Nanobody variants against a Campylobacterota ferredoxin:thioredoxin reductase

The nanobody covered a mostly helical surface of ferredoxin:thioredoxin reductase from Campylobacterota, together with parts of the neighbouring loops. That surface carried a mixture of acidic, basic and hydrophobic side chains. All structures and binding outcomes described here were computed, not measured.

Target sequence: MPQIDMSSDEFLAELEKTKKFTDKVCKQFGWVYNPNDDVNEGVLMGLARNKMLYGKRWCPCFMVIEDENGKHKSADDRICPCKPAIEKEIPEDGKCHCGIFCTPEYAASHDH

Starting nanobody sequence: QGQLVESGGGLVQPGGSLRLSCADAGSTLSVYSVGWYRQAPGKERELVARIFLTDSIRYADFVKGRFTISRDNAKSTLYLQMNSLKPEDTAMYYCAKELRDDDGSYITYWGQGTRVTVSA

Residues are numbered sequentially along each chain, not by an antibody scheme, and belong to the binder unless assigned to the target. Each candidate was built on the baseline, the best design up to that point, and compared with it.

The first candidate combined S30->T in CDR1 with F52->Y and S56->K in CDR2, and was predicted to bind more weakly. In the baseline, S30 grazed target E16, F52 lay against target D37 and E41, and S56 hydrogen-bonded to target D37. The candidate could not be placed reliably on the target, so the contacts did not show which change was responsible. None was kept.

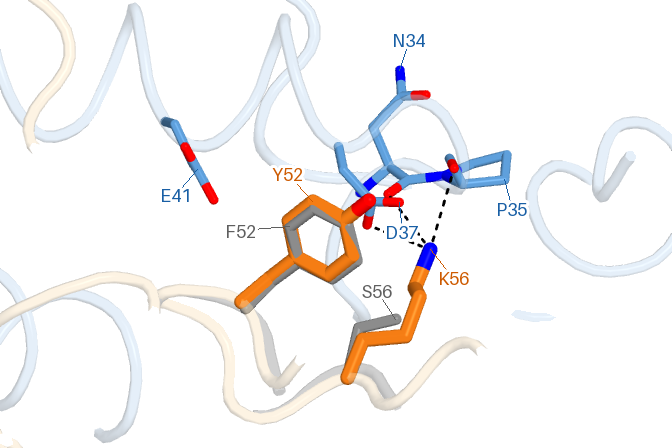
F52->Y and S56->K, with old side chains in gray, new ones in orange, and target N34, P35, D37 and E41 in blue. These views use one predicted model apiece and draw its polar contacts as dashes; the text follows the consensus of the predictions, so the two can differ.

L53->P in CDR2, together with R100->E and Y106->R in CDR3, was predicted to be deleterious. L53 had rested against target L15, K19, E41 and L44, with a backbone hydrogen bond to target E41. R100 had formed a salt bridge with target D38, and Y106 a hydrogen bond to the same residue. No dependable binding geometry emerged. Proline lacks a backbone NH, and glutamate would repel an aspartate, so either may have contributed. The baseline stood.

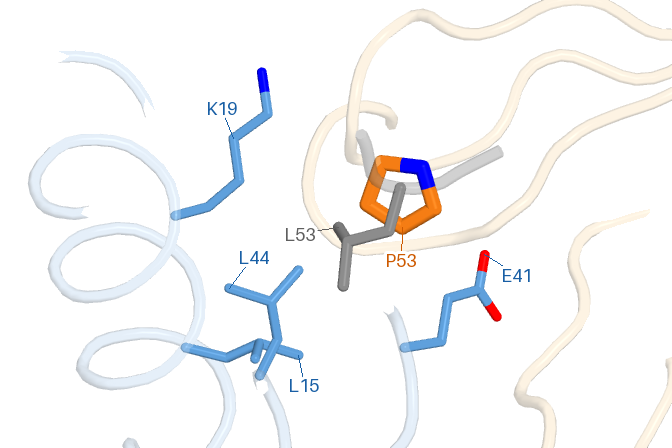
L53->P, overlaid on the baseline's pose, with target L15, K19, E41 and L44.

R100->K alone was predicted to be neutral. The arginine had paired with target D38 and lain over target G42, whereas the lysine only brushed target M6, D38 and M45. Keeping a positive charge near this acidic area may have been enough without a well-formed salt bridge. R100 was retained.

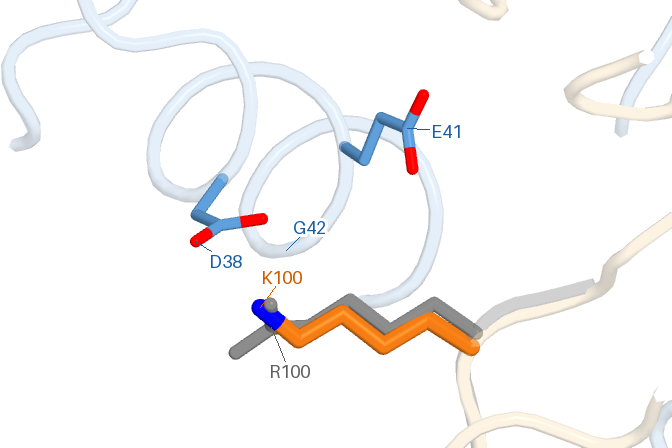
R100->K beside target D38, E41 and G42.

With F52->A in CDR2, computed binding went up. The phenylalanine had touched target D37 and E41, while the alanine reached only the aspartate. Nearby, R50 gained a salt bridge with target D37, and S56 lost its hydrogen bond to it. Removing a nonpolar ring from beside two carboxylates plausibly let a more suitable, charged partner approach. This candidate became the baseline.

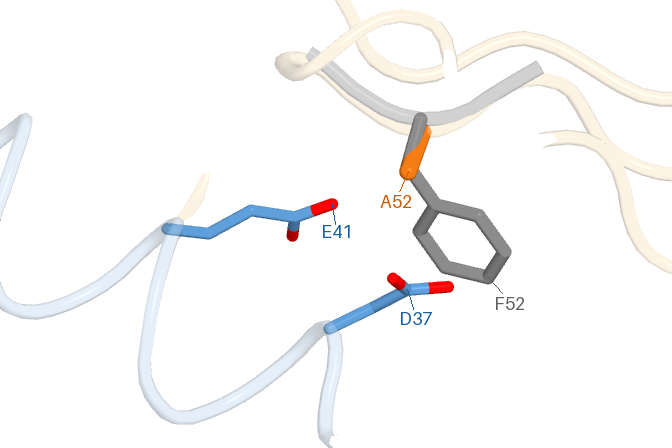
F52->A next to target D37 and E41.

R58->K in CDR2 left computed binding about the same. Like the arginine, the lysine hydrogen-bonded to the backbone of target P35 and formed a salt bridge with target D37, but it did not pair with target D111. R100 also picked up a contact with target E41. The bridge to target D111 therefore seemed dispensable in this setting. The change was not carried forward.

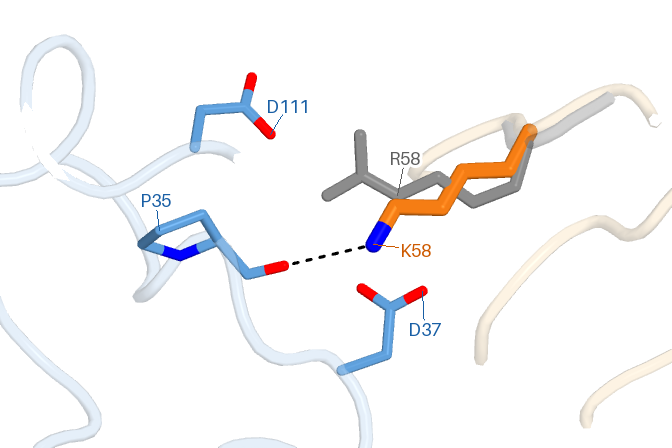
R58->K with target P35, D37 and D111.

A52->H was predicted to be strongly deleterious. The alanine had sat against target D37, and with histidine there the model gave no trustworthy placement. A rigid ring may have obstructed R50 as it approached the target's carboxylates. Bulk alone could not account for the size of the loss, since the larger phenylalanine had been accommodated in the starting design. A52 stayed.

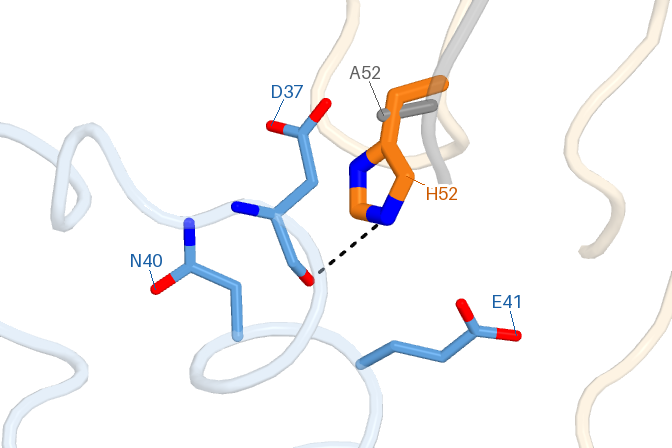
A52->H near target D37, N40 and E41.

A candidate carrying L99->R, D102->F and T108->V, all in CDR3, was predicted to bind more tightly. D102 had only skimmed target Q3, M6 and R49, whereas F102 settled against target I4, M6, F11, M45 and R49, a largely nonpolar patch that should suit an aromatic ring. L99 had touched target S7, L12 and M45, and R99 instead lay against target M6 and M45, hydrogen-bonding to the backbone of the former. Position 108 made no steady contact before or after.

Elsewhere, V31 reached target L15, and R100 gained a salt bridge with target D38 and a backbone hydrogen bond to target E41 while leaving target G42. Target E41 lost its salt bridge with R50 and its hydrogen bond with the L53 backbone. The new ring looked the likeliest source of the gain, but this candidate could not separate the three changes. All three entered the baseline.

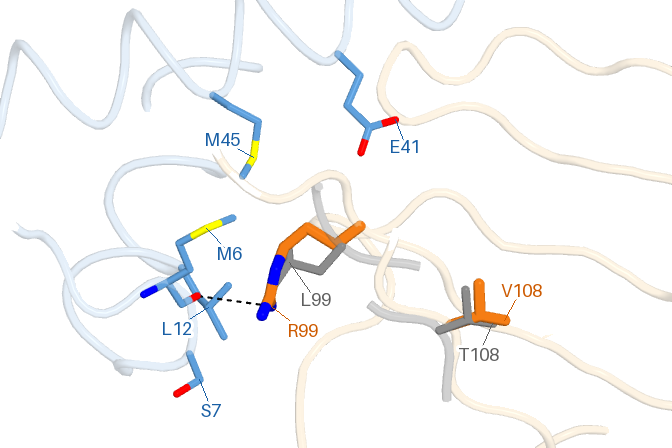
L99->R and T108->V, shown with target M6, S7, L12, E41 and M45.

T54->S in CDR2 was predicted to weaken binding. Both side chains contacted target Y33 and N40, though in the candidate R100 lost its backbone hydrogen bond to target E41. The threonine's methyl group may have given a closer fit, but the local contacts did not explain the result. T54 was kept.

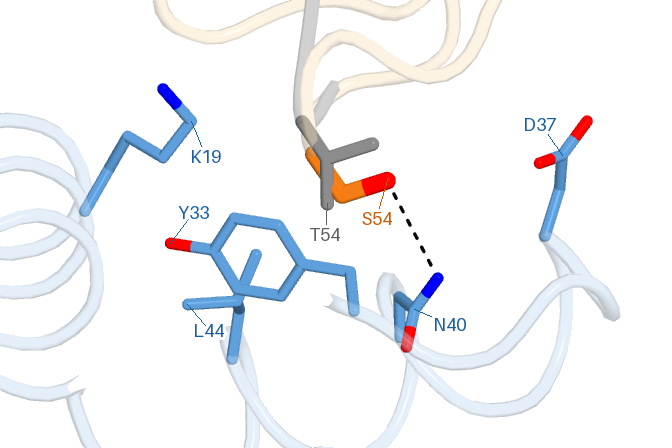
T54->S among target K19, Y33, D37, N40 and L44.

Computed binding went down sharply with V31->E in CDR1. The valine had leaned on target L12, L15 and E16, along one face of a helix, and the candidate found no reliable position on the target. A carboxylate there would probably have been partly buried against the leucines and repelled by the target's glutamate. The change was dropped.

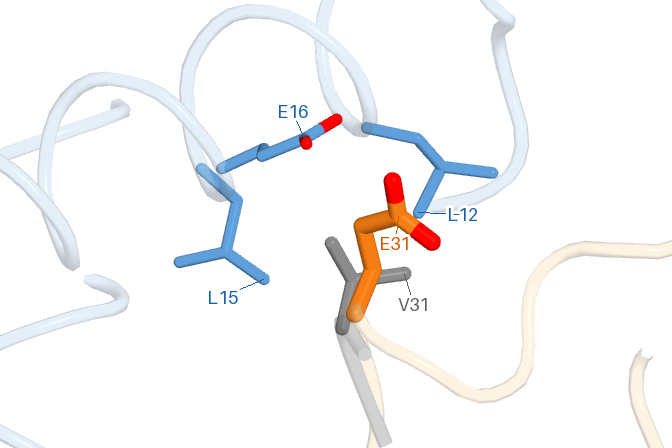
V31->E alongside target L12, L15 and E16.

R58->L was predicted to be harmful. The leucine made no lasting contact with the target, giving up the hydrogen bond to the backbone of target P35 and the salt bridges with target D37 and D111. S56 regained its hydrogen bond to target D37, apparently without making up the difference. Taken with the neutral lysine result, this suggested that the position needed a positively charged hydrogen-bond donor. R58 remained.

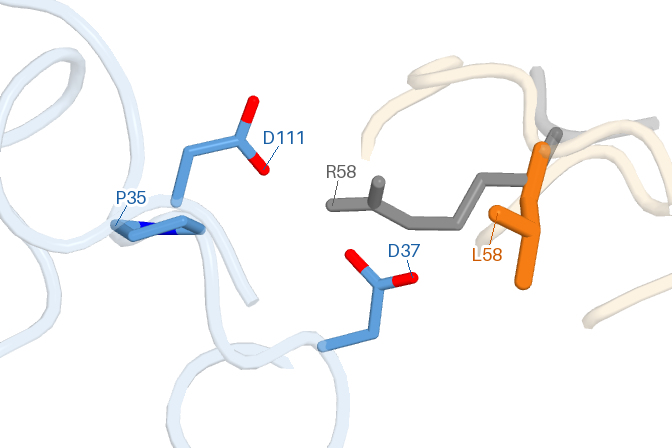
R58->L with target P35, D37 and D111.

The candidate with F102->E was predicted to bind much more weakly. Of the ring's contacts with target I4, M6, F11, M45 and R49, the glutamate kept only target M6, and it brought its negative charge close to target D5. Neighbouring D101 also lost touch with target M6. Because this change came alone, it supported the inference that hydrophobic packing at position 102 was a major part of the interface. F102 stayed in the baseline.

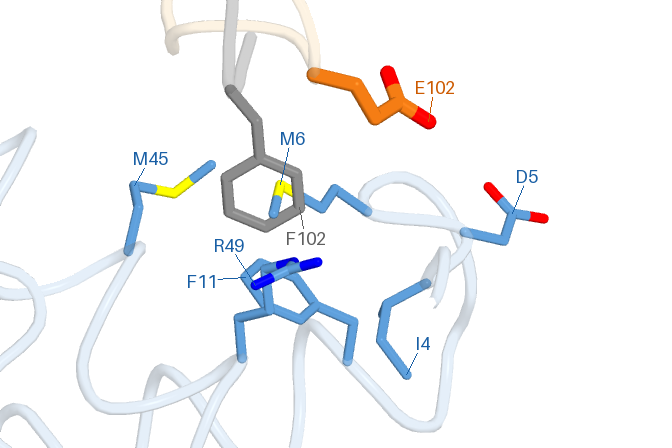
F102->E amid target I4, D5, M6, F11, M45 and R49.

Together, A52->R, T54->F and R58->I in CDR2 were predicted to weaken binding. R52 kept the contact with target D37 and added salt bridges with target D38 and E41. F54 extended beyond target Y33 and N40 to target K19, E41 and L44. I58, like the leucine before it, lost all of the arginine's interactions.

Around them, S56 hydrogen-bonded to target D37, R99 reached target L12 and R100 reached target M45. Meanwhile V31 left target L12, L53 left target L44, and D55 lost its salt bridge with target K19. The new contacts seemingly did not repay what was lost, although no single change could be blamed. The baseline was unchanged.

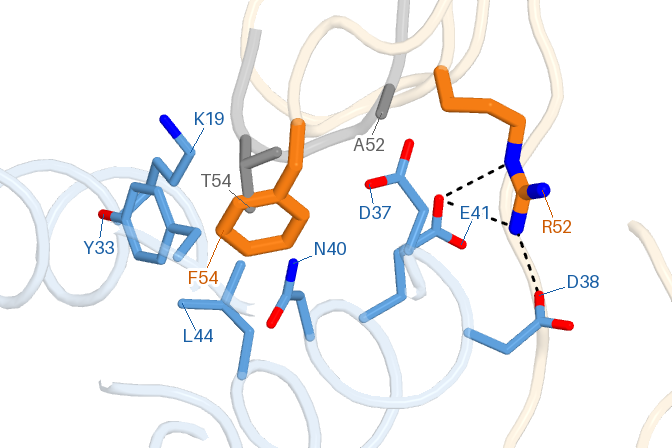
T54->F and A52->R with target K19, Y33, D37, D38, N40, E41 and L44.

The combination of L53->F, R100->H and F102->S was predicted to be very harmful. In the baseline, L53 touched target E41 and L44, R100 engaged target D38 and E41, and F102 covered the patch around target M6 and F11. The candidate's complex could not be modelled with confidence. Losing the ring at 102 was a plausible cause, but extra bulk at 53 and reduced charge at 100 could also have mattered. None was adopted.

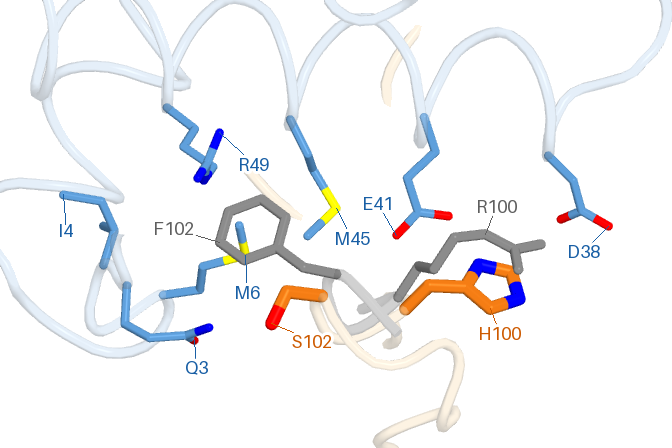
R100->H and F102->S with target Q3, I4, M6, D38, E41, M45 and R49.

L53->I was predicted to be harmless, with no clear benefit. The isoleucine preserved the contacts with target E41 and L44 and added one with target L15. The site appeared to accept either branching pattern in an aliphatic side chain of this size. The baseline kept L53.

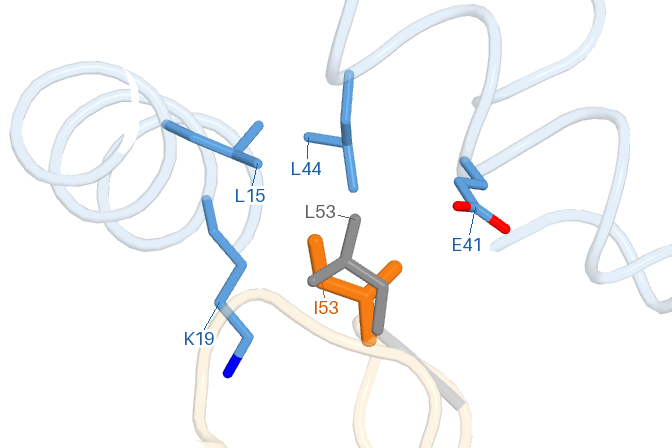
L53->I beside target L15, K19, E41 and L44.

R99->L, which restored the starting residue, was predicted to strengthen binding. The leucine gave up the hydrogen bond to the backbone of target M6, still lay against target M6 and M45, and added target L12. Target E41 gained a hydrogen bond from S33 and recovered its interactions with R50 and the L53 backbone, while losing the one with the R100 backbone. V31 slipped away from target L15. A nonpolar side chain probably suited these methionine and leucine neighbours better, and the earlier triple change had apparently helped despite its arginine. This candidate became the baseline.

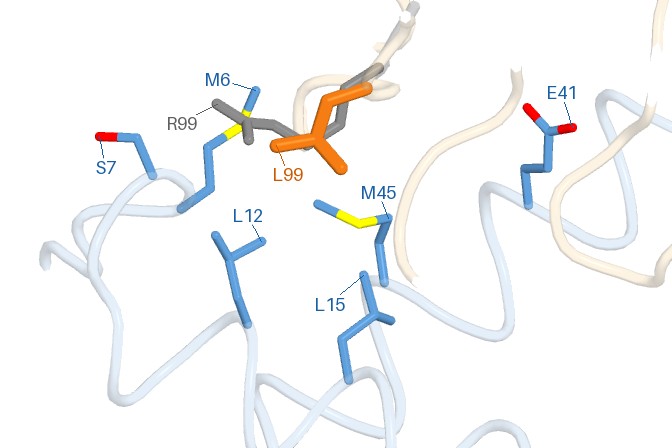
R99->L among target M6, S7, L12, L15, E41 and M45.

With V31->Y, computed binding went down. The tyrosine touched target L12 and E16, just as the valine had. Y32 gained contact with target L12, L99 traded target M6 for target L15, and D101 formed a salt bridge with target R49. However, both S33 and the L53 backbone lost their hydrogen bonds to target E41, suggesting that the larger ring had shifted the binder. V31 was retained.

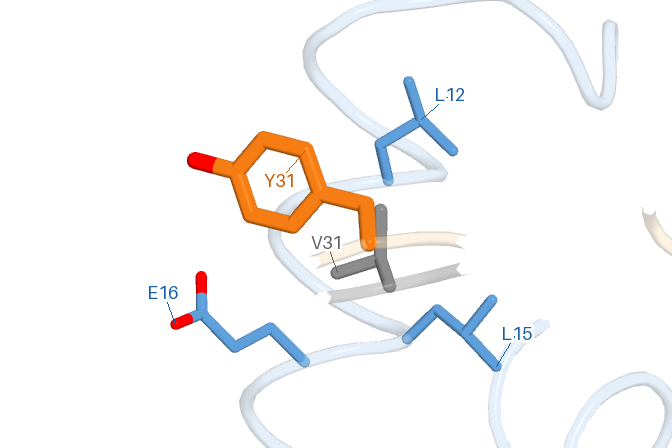
V31->Y alongside target L12, L15 and E16.

The best design overall was the R99->L candidate, which differed from the start by F52->A, D102->F and T108->V. It was predicted to bind far more tightly than the starting nanobody, and its interface was modelled with confidence.

Final nanobody sequence: QGQLVESGGGLVQPGGSLRLSCADAGSTLSVYSVGWYRQAPGKERELVARIALTDSIRYADFVKGRFTISRDNAKSTLYLQMNSLKPEDTAMYYCAKELRDFDGSYIVYWGQGTRVTVSA

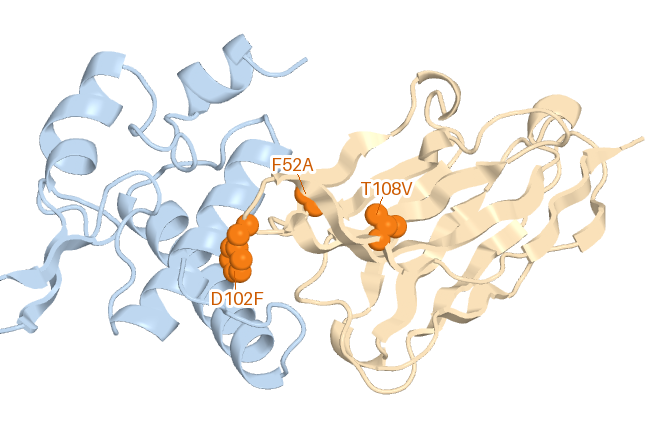
The whole final complex, with the target in pale blue, the binder in pale orange, and the side chains that differ from the start as orange spheres.

On the hydrophobic part of this target, the predictions favored nonpolar side chains matched to the space available. These were phenylalanine at 102 against target I4, M6, F11 and M45, leucine at 99 against target M6, L12 and M45, a compact valine at 31 beside target L12, and leucine or isoleucine at 53 beside target L44. V108 made no steady contact and was never tested alone, so its contribution remained unknown.

Around the acidic target residues D37, D38 and E41, the predictions favored positive charges and hydrogen-bond donors. Arginine or lysine served at 58 and 100, supported in the final model by R50, S33, Y106 and the L53 backbone. A small alanine was preferred at 52, and threonine over serine at 54. The predictions argued against acidic residues at 31 and 102, rings at 31 and 52, and aliphatic replacements at 58, and they gave reason for caution whenever new contacts came at the expense of the existing polar ones.